A protein surface crowded with charged side chains is awkward to bind, because each charge taken out of water needs a partner, and there is only a little hydrocarbon to bury in compensation. The site considered here, on a bacterial methylated-DNA--protein-cysteine methyltransferase, is of this kind: glutamates, arginines and a lysine lie among a few nonpolar residues, spread over helices and loops. The binder is a 120-residue nanobody. All the structures and binding outcomes that follow are computed predictions, and none has been measured.

Target sequence: MKNTFYYETLIGKITISDNVTHITNLNFGEVHLEDSNIVETKLIKEAYNQLNEYFNKEREQFELPLSPQGTEFQLKVWSALREIPYGETCSYKDIAIKVGNEKASRAVGMANNRNPIAIFVPCHRVIGANGKLVGYAGGLDIKEKLLEMEKYNG

Starting binder: QLQLVESGGGLVQPGGSLRLSCEASGFTVSSAAMGWYRQAPGKQRELVAYIFRSGTEIYADSVKGRFTISRDNAKNTVYLQMNSLRPEDTAIYYCAKYPTTPSEGQLYYWGKGTPVTVSS

Backbone model:
């Protein structure tokens, strides 16, 4: 059973999906999933409440069971992203080293861009080695807003 | 030192009930999201029930209407009331604490588990 609901937020409309027990997706914009019920489950509502606390600077770490789906390599990358503290950033190379293949920076970038659960899996905290922002599913404007919010209020 | 100690497991007939307890030390159960997981022989550990700091409760579909998670802040304990037990509920049940600070990372803290056997 898949469930999906939509919210208006400070960063625009978002879509949150679950599988009953775990959050599986957070997408920017209104994303329609054919095999999903449109219903605000207790879990989706809790995720939205925690997200609001984050935007209100009342929360730095999410307490949500997450189940992103992907390849074994993608799962390793997304797990490493969750270890980046609020208000901090890592380079793509830093993540590649952490997942055991220091030469995999480009593959890490591709996995980072494929993150199904934006914000809760903090792919926005990964930046280029020279400090440049490179790619983001919600666009670089949103990535900059999230990083600025975490840096000056954390 | 942070510690979770499960108890209340045992052998029970199908249709019976058990109440599992998870006594916490080193933190307050109301200050963290807490959950019960189970692992049947040869299976992956799965989420059974979860209670957020907000008080929101979620349940796996397989246990909805039969199991209830709760906490008693005075006893610093989380409970799992299991009613209408089925042989498929046979597993080792684990209490878990979700991390609440950056220094704790993204890992759950786990208890040792308490075995539950549902059999005629």
């Amino acid at each position: 059973m898949k469930n999906t609901f939509y919210y208006e937020t400070l960063i625009g409309k978002i879509t949150i999906s679950d599988n009953v027990t775990h959050i599986t997706n957070l997408n920017f914009g209104e994303v329609h999933l054919e095999d999903s019920n449109i219903v605000e489950t207790k879990l989706i509502k809790e995720a939205y409440n925690q997200l609001n606390e984050y935007f209100n600077k009342e929360r730095e770490q999410f307490e949500l069971p997450l189940s992103p789906q992907g390849t074994e390599f993608q799962l390793k990358v997304w797990s490493a992203l969750r270890e980046i503290p609020y208000g901090e950033t890592c380079s793509y190379k830093d993540i590649a080293i952490k997942v055991g293949n220091e030469k995999a920076s480009r593959a890490v970038g591709m996995a980072n861009n494929r993150n199904p659960i934006a914000i809760f899996v903090p792919c926005h905290r990964v930046i280029g080695a020279n400090g440049k922002l490179v790619g983001y599913a919600g666009g670089l404007d949103i990535k900059e807003k999230l990083l600025e919010m975490e840096k000056y209020n954390g | 030192q942070l510690q979770l100690v499960e108890s209340g497991g045992g052998l029970v007939q199908p249709g019976g009930s058990l109440r599992l307890s998870c006594e916490a030390s080193g933190f307050t159960v109301s200050s963290a999201a807490m959950g019960w997981y189970r692992q049947a022989p040869g299976k992956q550990r799965e989420l059974v029930a979860y209670i957020f700091r907000s008080g929101t409760e979620i349940y796996a579909d397989s246990v909805k209407g039969r199991f209830t998670i709760s906490r008693d802040n005075a006893k610093n304990t989380v409970y799992l009331q299991m009613n209408s037990l089925r042989p498929e509920d046979t597993a080792i049940y684990y209490c878990a604490k979700y991390p609440t600070t950056p220094s704790e990372g993204q890992l759950y803290y786990w208890g040792k588990g308490t075995p539950v056997t549902v059999s005629s």

Numbering is sequential along each chain, with no antibody scheme. In the starting model, the binder's CDR2 sets F52 against target L43, E46, L64 and P65, while its S54 and T56 hydrogen-bond to target E46 and its R53 forms a salt bridge with target E63. Framework residues L47 and D61 lean on the target loop from V20 to H22. From CDR3, Y98 reaches target E63, L64 and R82, and Q106 rests against that same arginine. Each candidate is made from, and compared with, the best design so far, called the reference.

Predicted binding of the target improves after L107K. Neither the leucine nor the lysine at this CDR3 position keeps a steady contact with the target, so the contacts do not explain the gain. An exposed lysine may simply suit the loop better. The replacement is kept, and this candidate becomes the reference.

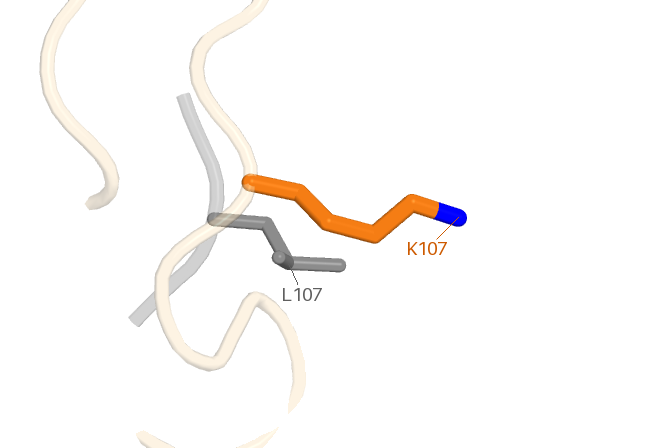
Binder replacement L107K, with the old side chain in gray and the new one in orange; target residues, blue in the close-ups, are too distant to be drawn here. These views use one predicted model apiece and draw its polar contacts as dashes; the text counts only contacts that most of the models share.

Within CDR3, Q106K/K107R decreases the binder's predicted affinity. In the reference, Q106 lies against target S79 and R82 and hydrogen-bonds to both. K106 still touches R82, but it gives up those bonds and brings a positive charge close to the arginine. R107 finds no lasting partner, and binder P102 loses its contact with target P85. Trading hydrogen bonds for repulsion is the likely cost, although the two replacements are not tested apart. Neither is kept.

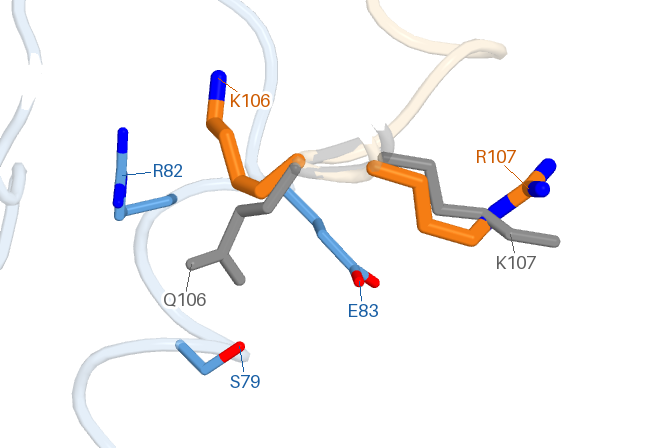
Binder replacements Q106K/K107R, with target S79, R82 and E83.

The computed affinity with T56E trails that of the reference by a wide margin. This CDR2 threonine fits against target K42 and E46 and hydrogen-bonds to E46, whereas the glutamate only grazes them. A carboxylate cannot stand in for a hydroxyl as a donor, and it is probably repelled by E46, with the nearby lysine offering no evident compensation. The binder retains T56.

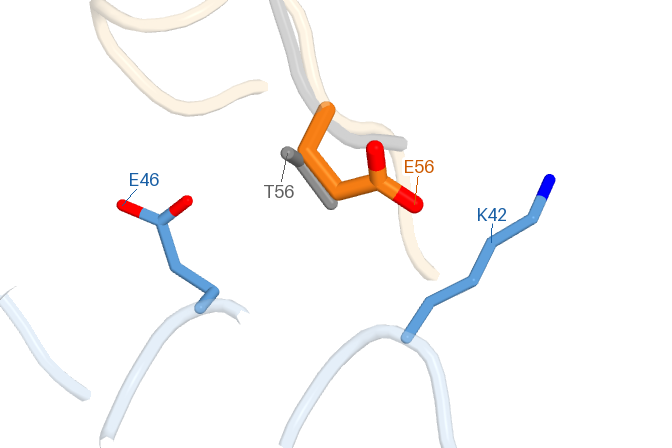
Binder replacement T56E, with target K42 and E46.

Following P99L, the target is expected to be bound better than by the reference. Position 99, in CDR3, has no persistent target contact with either side chain, but its surroundings shift. Binder A33 and F52 gain contact with target E63, binder Y98 moves its hydrogen bond from the backbone of target L64 to that of F62, and binder Q106 lets go of target R82. Removing proline's backbone restraint plausibly allows the loop to settle differently. The reference now carries P99L/L107K.

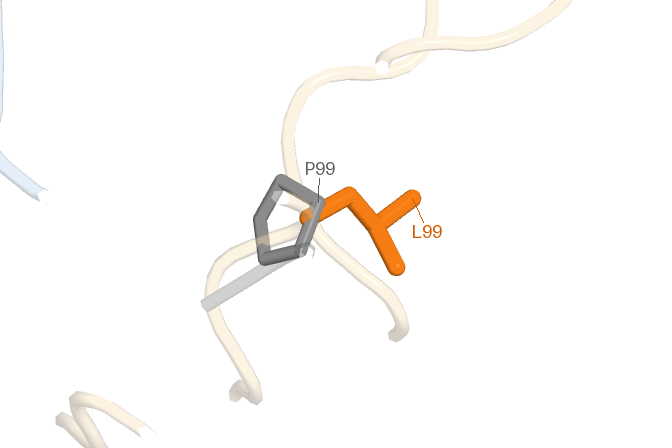
Binder replacement P99L, with no target residue near enough to be drawn.

With T56K/E104H present, the binder's modelled hold on the target loosens greatly. In the reference, T56 in CDR2 engages target K42 and E46, while E104 in CDR3 just brushes target E83. The candidate cannot be placed reliably on the target, so there are no new contacts to interpret. Given T56E, loss of the threonine is the natural suspect, which would suggest that a long side chain of either charge fits poorly there. A contribution from H104 cannot be excluded, and both replacements are dropped.

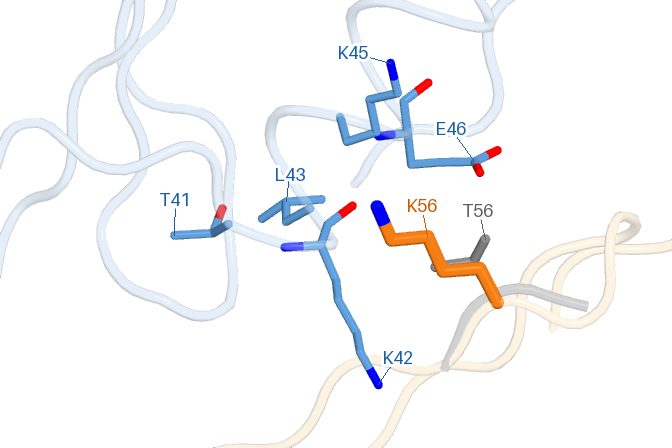
Binder replacement T56K, with the variant laid onto the earlier design's pose beside target T41, K42, L43, K45 and E46.

The binder bearing E57T/S103L is predicted to stick to the target about as well as the reference. Position 57 in CDR2 only skims target K42, whether it is glutamate or threonine. In CDR3, S103 has a marginal contact with target E83 that leucine does not maintain. Neither original side chain appears to contribute much, and the reference stays as it is.

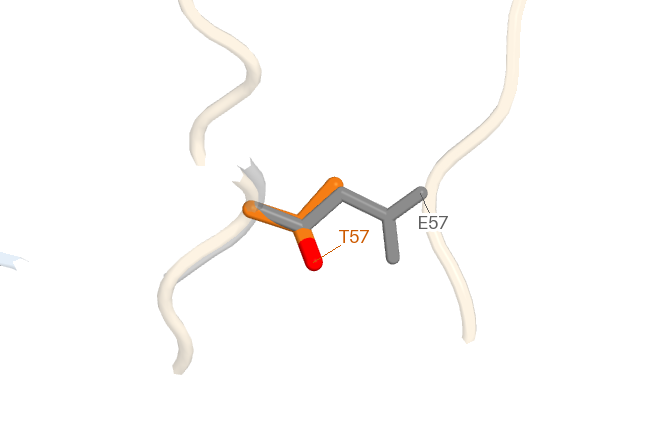
Binder replacement E57T, with no target residue close enough to be shown.

Computed binding improves after S103R/K107F, both in CDR3. In the current reference, K107 does reach the target, hydrogen-bonding to S79 and lying against R82, at the price of putting two positive charges together. F107 rests on both residues without that charge, and an aromatic ring is generally a good neighbour for arginine. R103, like the serine before it, scarcely reaches target E83. Elsewhere, binder P102 comes to lie against E83 and the backbone of binder E104 hydrogen-bonds to it, while binder F52 loses contact with target E63. The contacts point toward F107, but a longer-range attraction between R103 and E83 may also help, so the credit belongs to the pair. Both join P99L in the new reference.

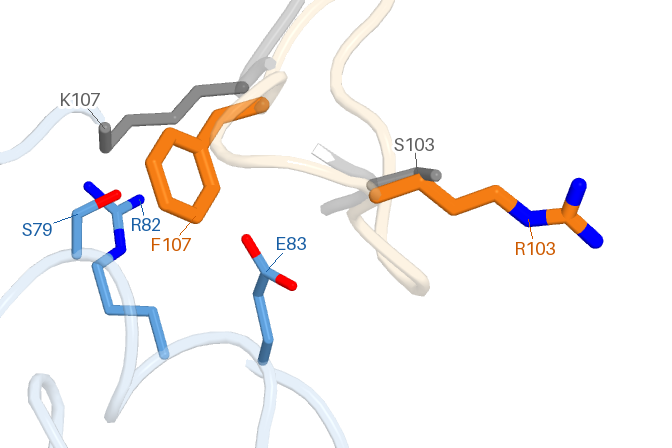
Binder replacements S103R/K107F, with target S79, R82 and E83.

The F52R/P102V change sharply decreases predicted affinity. In the reference, F52 in CDR2 sits among target L43, E46, L64 and P65, and P102 in CDR3 lies against target E83. The candidate adopts a different pose altogether: R52 meets target Y86 and hydrogen-bonds to the backbone of E150 and N153, while V102 touches target D94 and I97. A charged group probably cannot replace the phenyl ring on its largely nonpolar patch, though the valine may share the blame. The new contacts evidently do not make up for the old ones, and the reference stands.

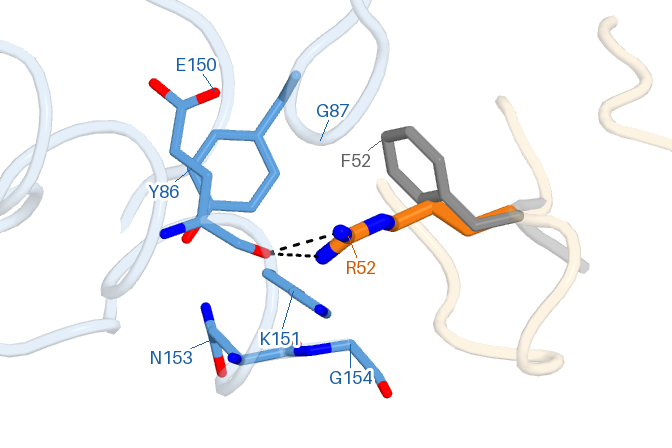
Binder replacement F52R, with the old binder laid onto the new pose near target Y86, G87, E150, K151, N153 and G154.

The modelled affinity conferred by Y98F roughly equals that of the reference. Without its hydroxyl, this CDR3 residue loses its hydrogen bonds to target R82 and the backbone of target F62, but the ring still lies against F62 and E63. Those bonds seem to bring little net benefit, perhaps because water serves the same groups about as well. Y98 is retained.

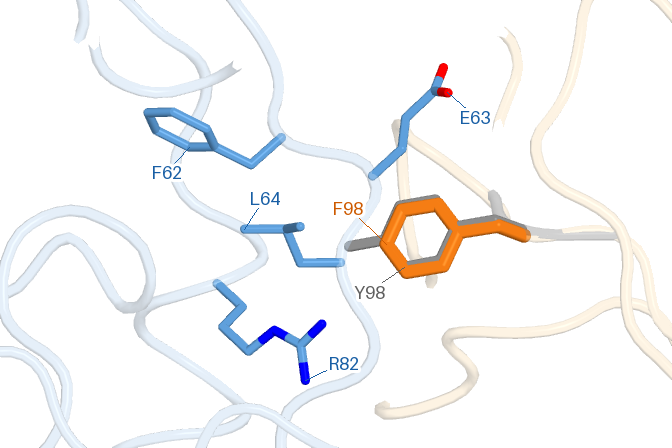
Binder replacement Y98F, with target F62, E63, L64 and R82.

Following R53K, the target is expected to be bound about as well as by the reference. The CDR2 arginine forms a salt bridge with target E63 but also sits near the positive charge of target R59. Lysine stays against E63 with neither the bridge nor the close repulsion. The two effects may cancel, or both may be small. The replacement is not carried forward.

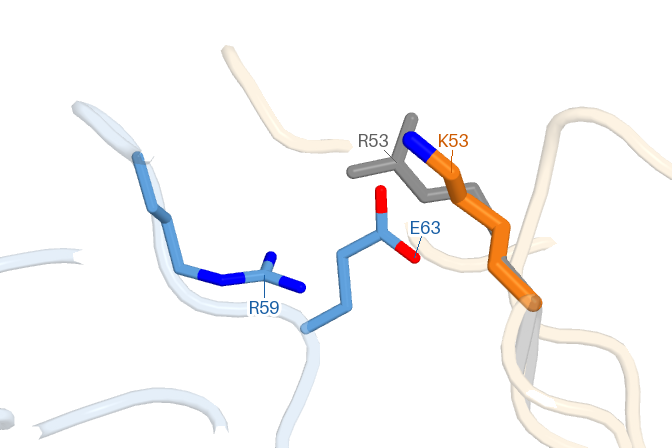
Binder replacement R53K, with target R59 and E63.

With G105A in place, the binder's predicted hold on the target stays much the same. This CDR3 residue hydrogen-bonds to target E83 through its backbone, and alanine preserves the bond. The loop apparently has room for a methyl group but gains nothing from it, so the reference keeps its glycine.

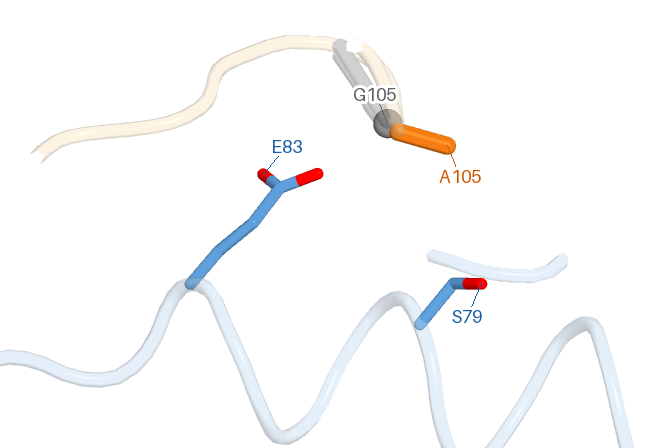
Binder replacement G105A, with target S79 and E83.

The binder bearing E104P/F107P is computed to stick to the target less well than the reference. P104 touches target E83 but lacks the backbone hydrogen bond that E104 makes, consistent with proline having no amide hydrogen. P107 hardly reaches target R82, where the phenylalanine covers both S79 and R82. Either loss could matter, as could the stiffening of CDR3 by two more prolines. The candidate gains a backbone hydrogen bond from binder T100 to target Q61, but this is apparently too little, and the pair is set aside.

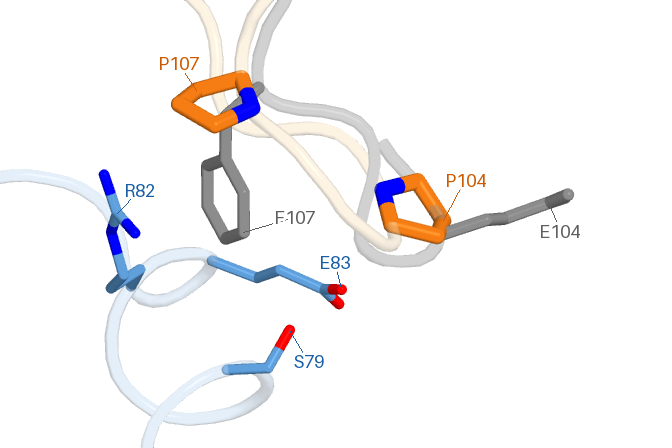
Binder replacements E104P/F107P, with target S79, R82 and E83.

Predicted binding remains comparable after R53H. The salt bridge and side-chain contact with target E63 give way to a backbone hydrogen bond with that residue, and the close approach of like charges at target R59 disappears. Together with R53K, this suggests that the salt bridge is dispensable in this mixed-charge setting. The reference is unchanged.

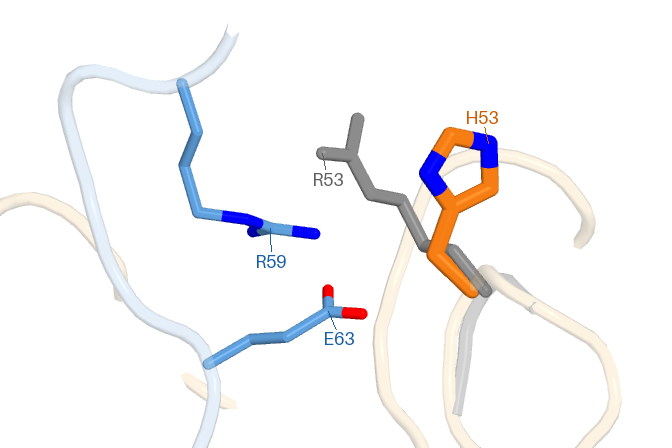
Binder replacement R53H, with target R59 and E63.

Within the binder, Y98R does not appreciably alter computed affinity. Arginine keeps the contact with target E63, but it leaves target F62 and hydrogen-bonds to the backbone of L64 instead. The tyrosine's bond to target R82 is replaced by a close pairing of like charges, while binder Y50 gains a hydrogen bond to the backbone of target E63. The gains plausibly offset the losses, and Y98 stays in the reference.

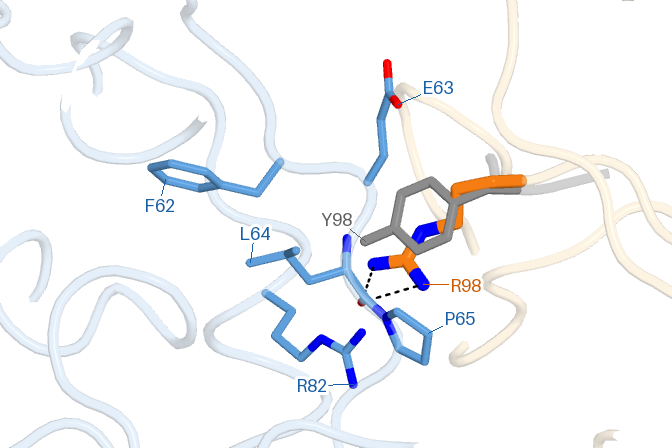
Binder replacement Y98R, with target F62, E63, L64, P65 and R82.

The affinity predicted for F52Y falls far below that of the reference. Only a hydroxyl is added to the CDR2 ring that nestles against target L43, E46, L64 and P65, yet no dependable bound arrangement emerges. The cause can therefore only be inferred: the patch may have no room for the hydroxyl, or no partner for it once it is buried. Either reading would fit the result with F52R/P102V, and here the effect belongs to position 52 alone. F52 is retained.

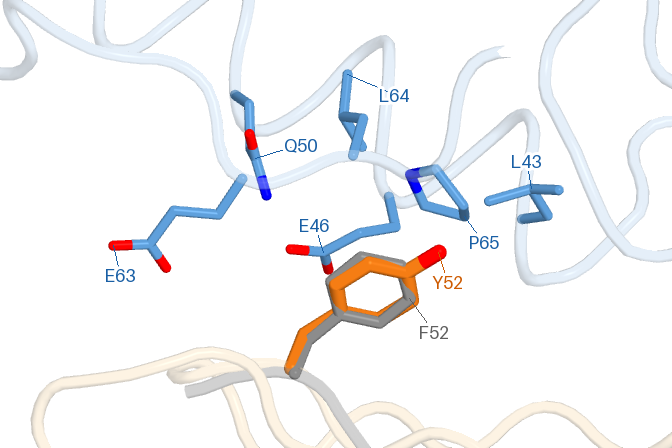
Binder replacement F52Y, with target L43, E46, Q50, E63, L64 and P65.

The best design of the series is the reference established by S103R/K107F, which differs from the start by P99L/S103R/L107F. It is predicted to bind far better than the starting design, and its interface is modelled with confidence.

Final binder: QLQLVESGGGLVQPGGSLRLSCEASGFTVSSAAMGWYRQAPGKQRELVAYIFRSGTEIYADSVKGRFTISRDNAKNTVYLQMNSLRPEDTAIYYCAKYLTTPREGQFYYWGKGTPVTVSS

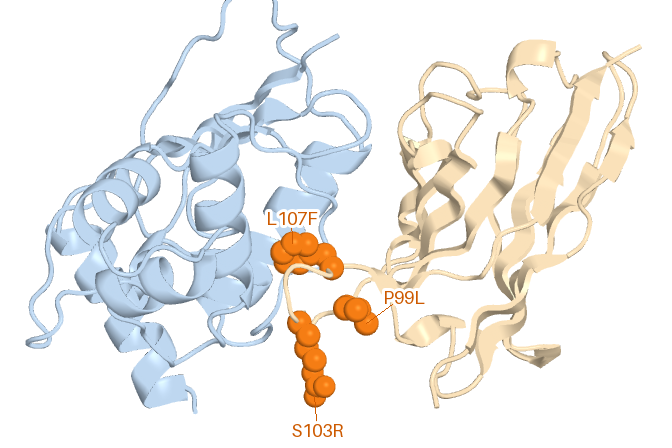
The whole final complex, with the target in pale blue, the binder in pale orange and the side chains that differ from the start as orange spheres.

The predictions favor a binder anchored through CDR2, with phenylalanine at 52 on the patch formed by target L43, E46, L64 and P65, and a small hydrogen-bond donor, threonine, at 56 beside target E46. Binder S54, Y50 and I58 and the framework's L47 and D61 make the surrounding contacts, although none of these is varied here. In CDR3, the predictions prefer leucine to proline at 99. They also favor an uncharged aromatic ring at 107 against target S79 and R82, seen only together with arginine at 103, in a loop whose backbone at 104 and 105 can hydrogen-bond to target E83.

There is latitude at binder positions 53 and 98, where a salt bridge or hydroxyl can go without a clear predicted cost, and smaller samples suggest tolerance at 57, 103 and 105. What the predictions disfavor most is a larger, more polar side chain at 52 or a long, charged one at 56. On the evidence of paired replacements, they also argue against a positive charge at binder 106 next to target R82, and against prolines at 104 and 107, where CDR3 lies along the target's helix.